Reading side-chain swaps in a nanobody against a cell wall-binding protein

The starting design is a nanobody modelled against a cell wall-binding protein from Dorea formicigenerans, possibly a single domain of it.

Target: MKTGAFWIDRKGYLAEADGSIVNCKNSWYYMKSNQKWYYFDENGSFVADKIINLDSVEYYLSYNGEL

Starting design: QVQLQESGGGLVQAGGSLRLSCAASGNTSRIILMGWYRQAPGKERELVASILRDGATNYADSVKGRFTISRDNAKNTVYLQMNSLKPEDTAVYYCAALDSYSSRYGGGGEDGYGYWGQGTQVTVSS

Computed backbone of the complex, before any changes:
């Protein structure tokens, strides 16, 4: 059972401790198990290793997708 | 630099309410995340609630339904409305903030926050 952050092909997935897959698009998600925020793009993939700009505010998402 | 000032702590009877405020000053335009943490004597500091600049919120399970975090972006102030208080809520409450610079350049400190307030005491009597 996969938990935490992982990739299949080029899409980032986030699984809660019980194995359930986070289903978010264009929104922030807080993962309680590691106490970190993630951002999911329009395709439902978490964003990683880049700077995104939301309403003129820059956010850096780490290599693992963490804010 | 950002400075954080908590206020609103005090002594209250169980079942009562308090509203904490955290005013941010300095270079506040880049603050992207603010949160409340608490630490009771002999215990580790724990997250209570956090709020992103765009309004998304998170709560610890122990306070969900009783506490509400909110943010006034114009005043760069975050509030914690604490209802139905229990003696177990007794702790020093700390405000923390992350700005986009610290996020971008890895300058965030412990728990990913770059700035911390000095804390305000909340005491809930039985």
């Amino acid at each position: 059972m996969k938990t935490g952050a992982f990739w299949i092909d080029r899409k980032g997935y986030l699984a809660e401790a019980d194995g359930s897959i986070v289903n978010c698009k264009n929104s922030w998600y807080y993962m309680k198990s590691n106490q970190k925020w993630y951002y999911f793009d329009e395709n439902g993939s978490f964003v990683a290793d880049k700077i995104i700009n939301l309403d003129s505010v820059e956010y850096y998402l780490s290599y693992n997708g963490e804010l | 630099q950002v400075q954080l000032q908590e206020s609103g702590g005090g002594l209250v009877q169980a079942g009562g309410s308090l509203r904490l405020s955290c005013a941010a000053s300095g270079n506040t335009s880049r603050i992207i995340l603010m949160g409340w943490y608490r630490q009771a004597p002999g215990k580790e500091r724990e997250l209570v609630a956090s709020i992103l600049r765009d309004g998304a919120t998170n709560y610890a399970d122990s306070v969900k339904g009783r506490f509400t975090i909110s943010r006034d972006n114009a005043k760069n102030t975050v509030y914690l409305q604490m209802n139905s208080l229990k003696p177990e809520d007794t702790a020093v409450y700390y405000c923390a903030a992350l700005d986009s610079y610290s996020s971008r350049y890895g300058g965030g400190g412990e728990d990913g926050y770059g700035y911390w307030g000095q804390g305000t005491q909340v005491t809930v009597s039985s």

Numbering runs sequentially along each chain, without an antibody scheme. The binder's CDR2 loop lies against target Trp28, Tyr30 and Trp37, CDR1 reaches target Trp37, Tyr59 and Leu67, and CDR3 meets target Ile51 and Tyr60. All structures and binding outcomes here come from computed predictions, not measurements. Each candidate carries swaps in the binder and faces the incumbent, the best design so far.

Problem: Does swapping leucine 52 to proline, arginine 53 to asparagine and aspartate 54 to methionine improve predicted affinity?

Solution: No, it is far poorer. These CDR2 residues originally contact target Trp28, Trp37 and Val57, and the candidate has no reliable pose. Losing leucine's cover over both tryptophans may matter, but the swaps cannot be separated.

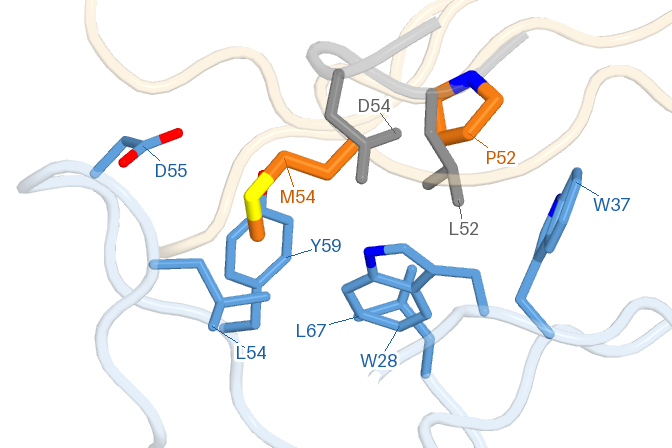
Leucine 52 to proline and aspartate 54 to methionine, overlaid on the earlier pose near target Trp28 and Trp37, with old side chains gray, new ones orange and target residues blue. In every panel, a dashed line is a polar contact in that particular model; the text follows the consensus of the predictions, so the two can differ.

Problem: Say whether serine 103 to alanine raises predicted binding.

Solution: It doesn't; it lowers it. This CDR3 serine hydrogen-bonds to the backbone of target Tyr60. Alanine lacks the hydroxyl, which may explain why its placement becomes uncertain.

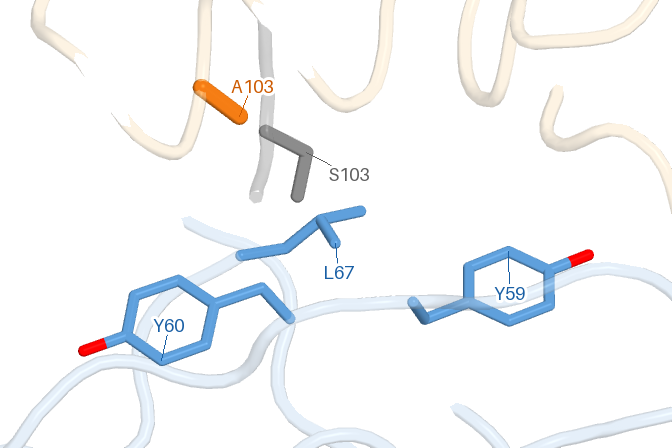
Serine 103 to alanine, overlaid on the earlier pose near target Tyr60.

Problem: Should I expect isoleucine 32 to valine to boost binding?

Solution: No, expect no change. The shorter CDR1 side chain keeps target Tyr59 but releases target Leu67, which binder Leu33 and Leu98 pick up. A hydrogen bond from binder Ser100 appears as Ser103's disappears, so the trades plausibly cancel.

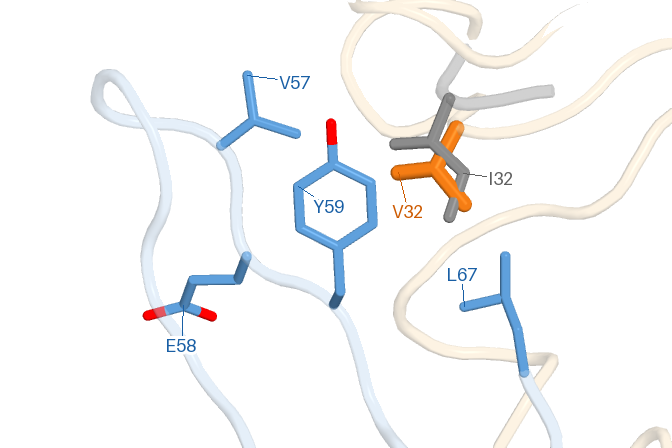
Isoleucine 32 to valine, with target Tyr59 and Leu67.

Problem: Describe the change in predicted affinity from isoleucine 32 to proline plus aspartate 111 to proline.

Solution: It falls, and no dependable pose emerges. The isoleucine rests on target Tyr59 and Leu67, while the CDR3 aspartate only grazes target Lys36. Either proline could distort its loop.

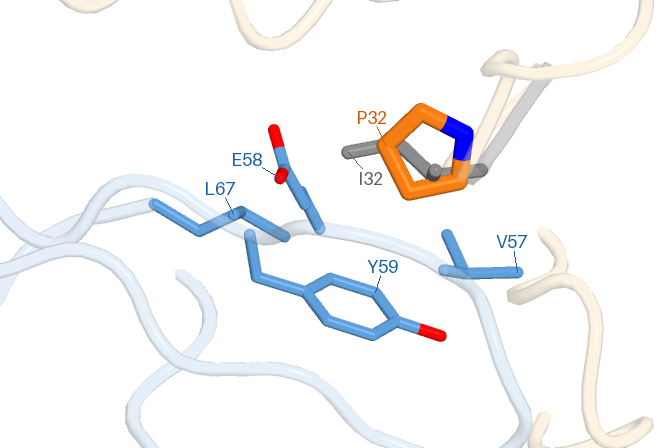
Isoleucine 32 to proline, with target Tyr59 and Leu67.

Problem: True or false: threonine 57 to lysine would outperform the incumbent in predicted binding.

Solution: False, the two would tie. Both residues merely brush target Trp37 from CDR2, so the added charge probably has little to act on.

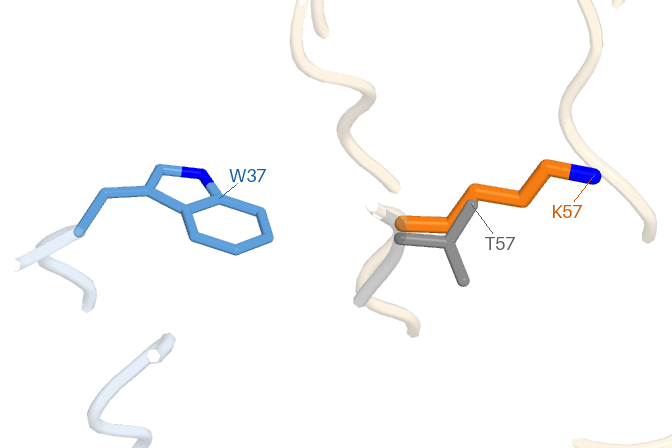
Threonine 57 to lysine, with target Trp37.

Problem: Would leucine 33 to aspartate hurt how the binder sticks?

Solution: Yes, it is predicted to hurt badly. This CDR1 leucine lies against target Trp37, and with aspartate the model finds no convincing pose. Burying a negative charge against an aromatic ring is probably costly.

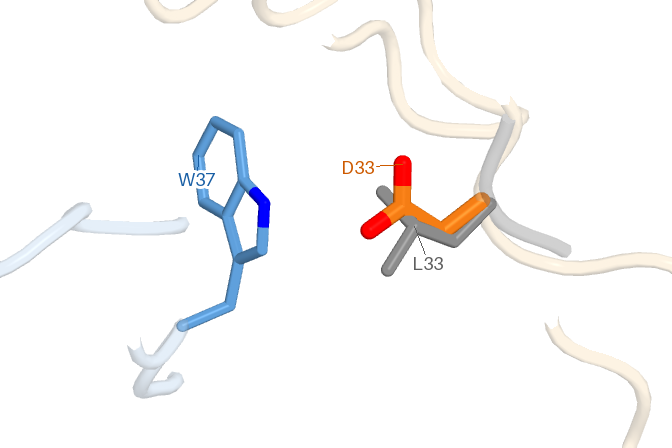
Leucine 33 to aspartate, overlaid on the earlier pose near target Trp37.

Problem: Does swapping asparagine 58 to serine, glycine 106 to arginine and glycine 107 to glutamate improve predicted affinity?

Solution: Yes, and this candidate becomes the incumbent. In CDR2, Ser58 keeps target Tyr30 and Trp37 but gives up asparagine's hydrogen bond to target Lys32, while framework Leu47 gains target Gln35. In CDR3, where neither glycine has a lasting contact, Arg106 now lies on target Tyr60 and hydrogen-bonds to the target's Glu66 backbone; Glu107 stays free. This comparison cannot apportion the credit.

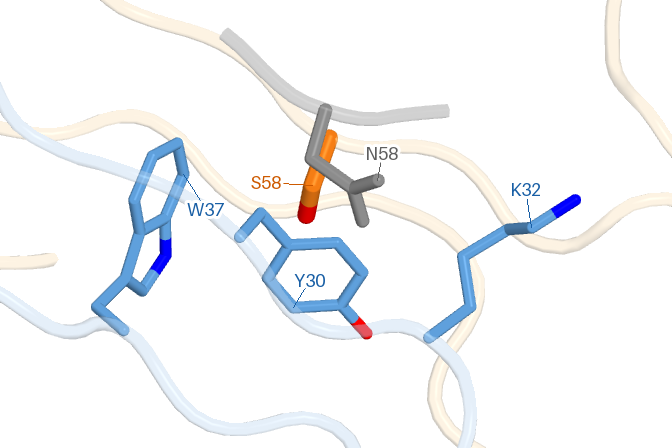
Asparagine 58 to serine, with target Tyr30, Lys32 and Trp37.

Problem: Say whether threonine 57 to valine raises predicted binding.

Solution: It doesn't; binding is flat. Replacing the hydroxyl with a methyl leaves the same glancing contact with target Trp37, suggesting a tolerant position.

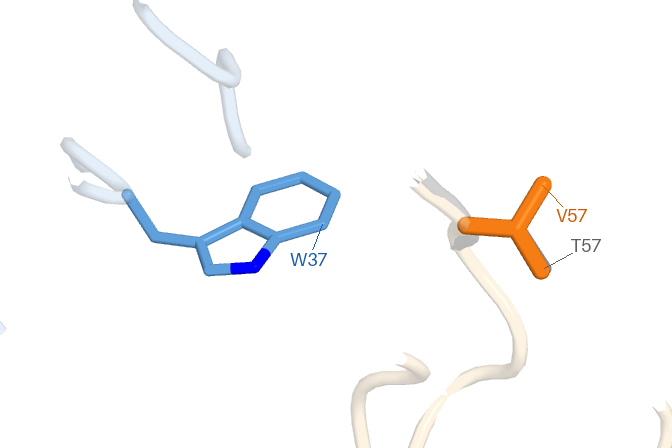
Threonine 57 to valine, with target Trp37.

Problem: Should I expect isoleucine 32 to valine plus serine 58 to leucine to boost binding?

Solution: No, expect a steep decline. The old residues touch target Tyr59, Tyr30 and Trp37; the new pair cannot be placed reliably. Valine alone was neutral earlier, so leucine crowding target Tyr30 and Trp37 is the likelier cause, though unproven.

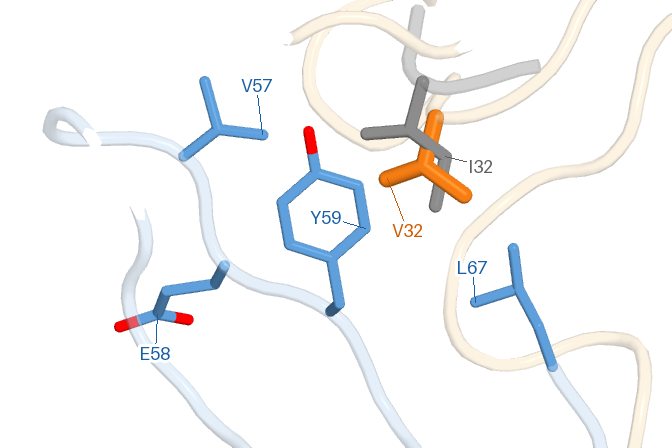
Isoleucine 32 to valine, with target Val57 and Tyr59.

Problem: Describe the change in predicted affinity from serine 58 to asparagine.

Solution: It falls. Both residues contact target Tyr30 and Trp37, but with asparagine, binder Leu47 loses target Gln35 while the binder's Tyr59 backbone regains target Lys32. This reversal isolates a benefit of serine, perhaps its smaller size.

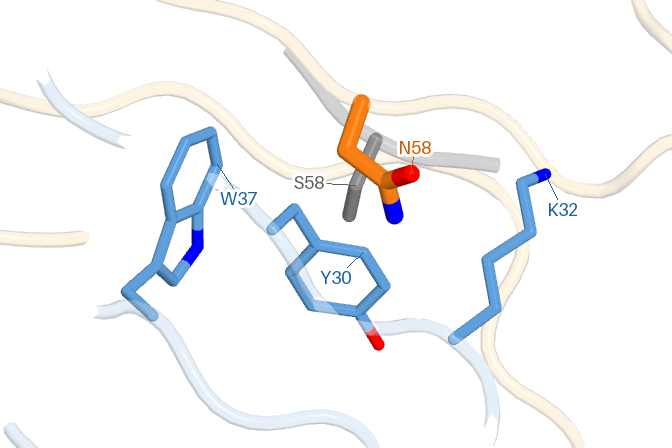
Serine 58 to asparagine, with target Tyr30, Lys32 and Trp37.

Problem: True or false: aspartate 54 to proline would outperform the incumbent in predicted binding.

Solution: True, and it takes over as incumbent. By now the aspartate only skims target Trp28. Proline skims target Trp28 and Tyr59, and binder Ser100 gains contact with target Glu58. These small changes explain little; proline may stiffen the CDR2 turn in a useful shape.

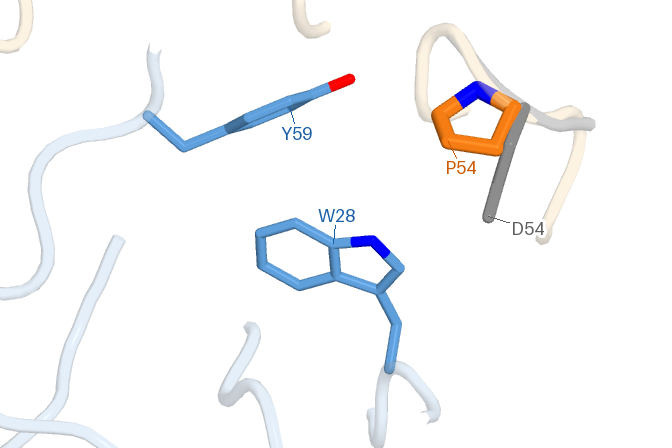
Aspartate 54 to proline, with target Trp28 and Tyr59.

Problem: Would arginine 30 to methionine hurt binding?

Solution: No, it is predicted to have no real effect. Neither side chain at this CDR1 position holds a lasting contact with the target.

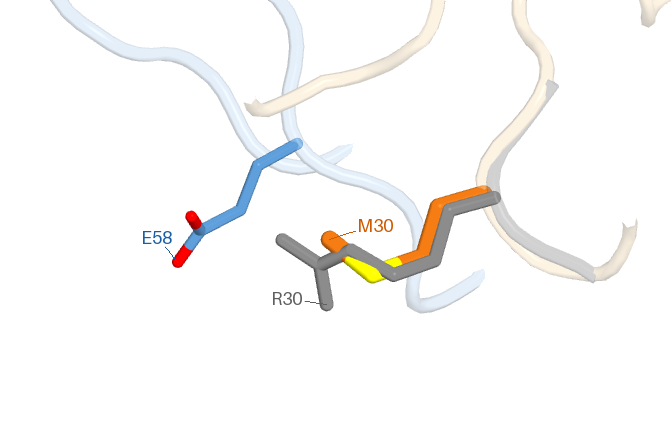
Arginine 30 to methionine, with target Glu58.

Problem: Does arginine 104 to glutamate improve predicted affinity?

Solution: No, it is poorer. This CDR3 arginine leans on target Ile51 and forms a salt bridge with target Glu58. Glutamate does neither, and binder Ser100 also stops packing there. Repulsion between like charges is a plausible contributor.

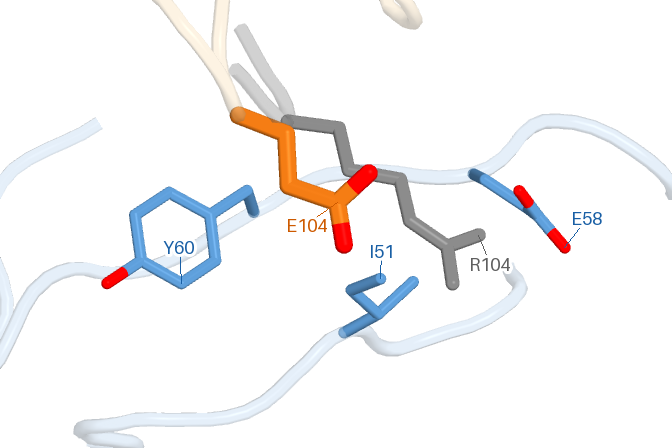
Arginine 104 to glutamate, with target Ile51, Glu58 and Tyr60.

Problem: Say whether serine 58 to glycine plus glycine 114 to proline raises predicted binding.

Solution: It does, and both swaps join the incumbent. Gly58 withdraws to a light touch on target Tyr30 and Trp37, while CDR3 position 114 stays unengaged. Binder Leu47 trades target Tyr30 for a backbone hydrogen bond to target Gln35, Leu33 reaches target Leu67, and Arg106 hydrogen-bonds to target Tyr60, although binder Asp61 loses its salt bridge to target Lys32. Glycine may allow closer seating, or proline may steady CDR3.

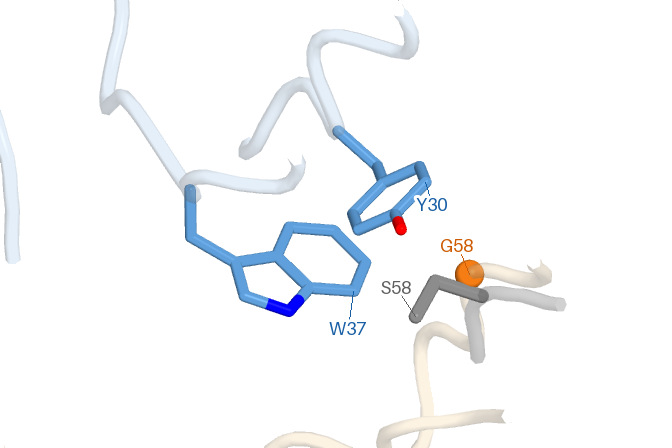
Serine 58 to glycine, with target Tyr30 and Trp37.

Problem: Should I expect serine 50 to phenylalanine plus leucine 98 to phenylalanine to boost binding?

Solution: No, expect a sharp decline. Ser50 in CDR2 hydrogen-bonds to target Trp37, and Leu98 in CDR3 rests on target Leu67. The candidate has no trustworthy pose, perhaps because one or both rings lack room.

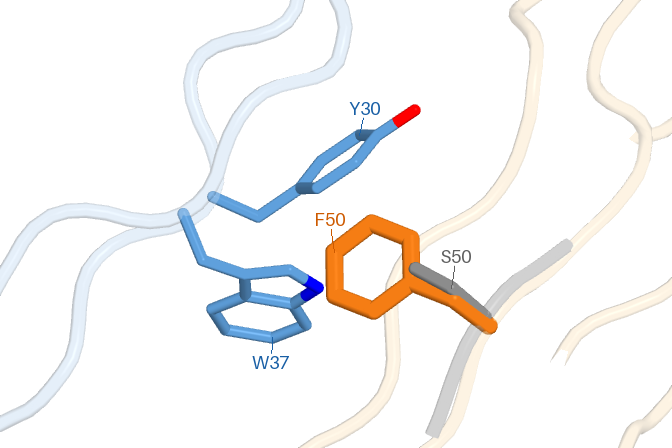
Serine 50 to phenylalanine, overlaid on the earlier pose near target Tyr30 and Trp37.

Problem: Describe the change in predicted affinity from arginine 104 to proline plus arginine 106 to lysine.

Solution: It falls. Pro104 abandons target Ile51 and Glu58, and Lys106 leaves target Tyr60 for a hydrogen bond to the target's Leu67 backbone. Binder Ser100 and Ser103 also lose their bonds to the target backbone, suggesting that CDR3 shifts, though either swap could be responsible.

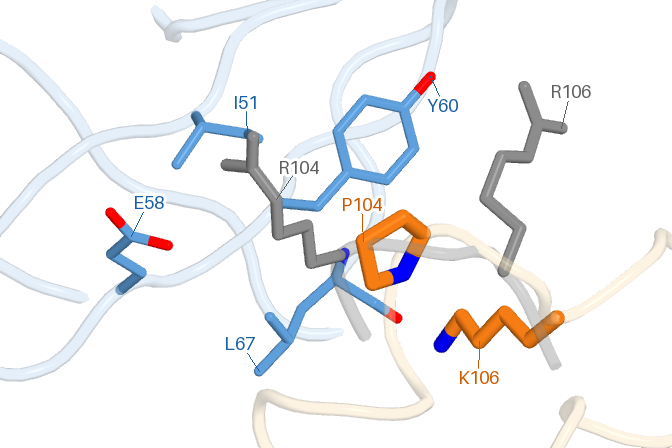
Arginine 104 to proline and arginine 106 to lysine, with target Ile51, Glu58, Tyr60 and Leu67.

Problem: True or false: serine 50 to valine plus arginine 106 to leucine would outperform the incumbent in predicted binding.

Solution: False, it would underperform by far, with its pose unresolved. Neither hydrophobic side chain can supply the old hydrogen bonds, to target Trp37 and Tyr60 respectively, and either loss may matter.

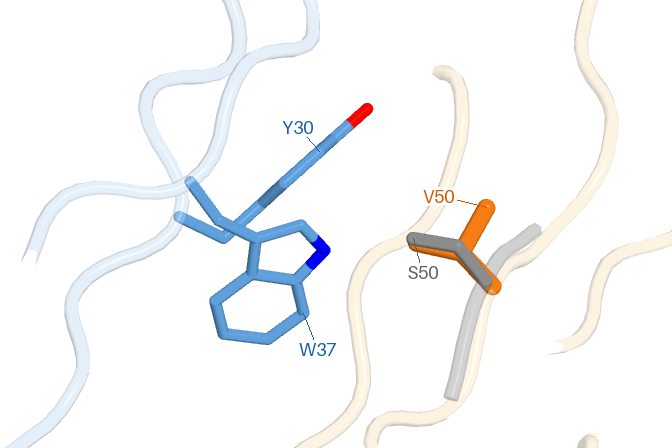
Serine 50 to valine, with target Tyr30 and Trp37.

Problem: Would glycine 58 to valine hurt binding?

Solution: Yes, it is predicted to hurt severely. Valine presses on target Tyr30 and Trp37, but binder Leu47 loses target Gln35 and Leu33 loses target Leu67. The branched side chain seems to wedge the surfaces apart.

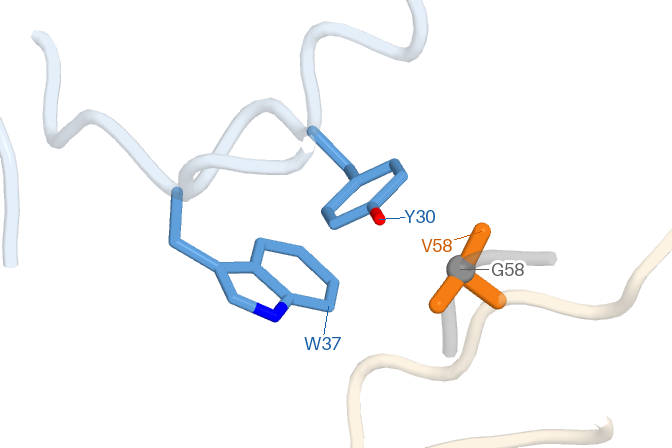
Glycine 58 to valine, with target Tyr30 and Trp37.

Problem: Does glycine 58 to asparagine improve predicted affinity?

Solution: No, it is poorer. Asparagine contacts target Tyr30 and Trp37, and it bonds to target Lys32, as do binder Tyr59 and Asp61. Yet the contacts with target Gln35 and binder Leu33's hold on target Leu67 vanish again, suggesting that close seating is worth more.

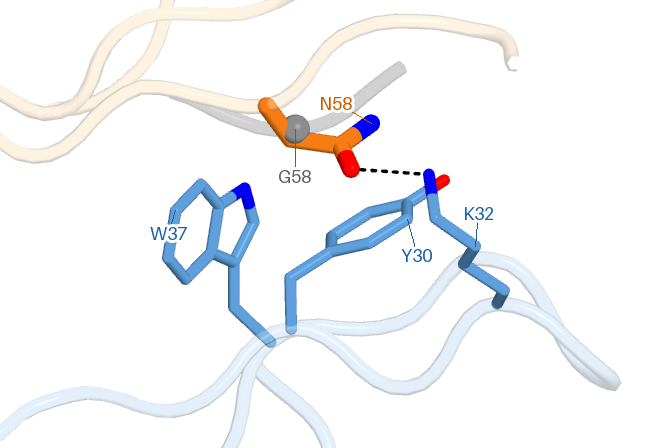
Glycine 58 to asparagine, with target Tyr30, Lys32 and Trp37.

The best design overall carries Pro54, Gly58, Arg106, Glu107 and Pro114. It is predicted to bind far better than the start, with a moderately confident interface.

Final design: QVQLQESGGGLVQAGGSLRLSCAASGNTSRIILMGWYRQAPGKERELVASILRPGATGYADSVKGRFTISRDNAKNTVYLQMNSLKPEDTAVYYCAALDSYSSRYREGGEDGYPYWGQGTQVTVSS

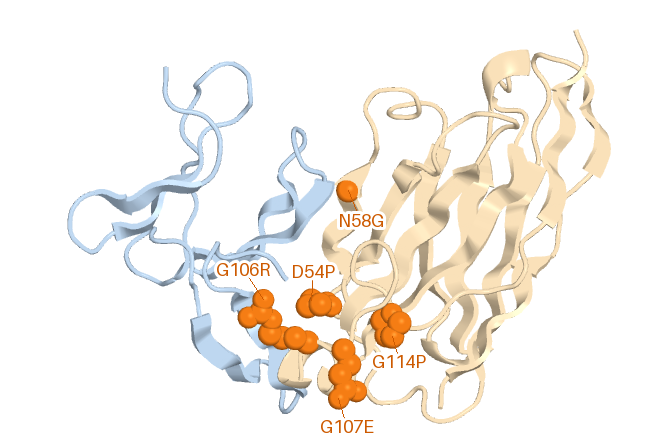
The whole final complex, target pale blue and binder pale orange, with side chains that differ from the start as orange spheres.

The predictions favor hydrophobic cover for the target's tryptophans, from binder Leu33 on Trp37 and Leu52 on Trp28 and Trp37, with a small hydrogen-bonding Ser50 alongside. They favor minimal bulk at binder position 58 and proline at 54. In CDR3, they favor Ser103's hydroxyl at the target backbone, Arg104's positive charge at target Glu58, and Arg106 on target Tyr60. Support for Ser50, Leu52 and Arg106 comes only from combined swaps. Binder positions 30 and 57 appear tolerant, and 32 accepts valine. The modelled liabilities to avoid are negative charge at binder positions 33 and 104, and larger side chains at 58, even when they add hydrogen bonds.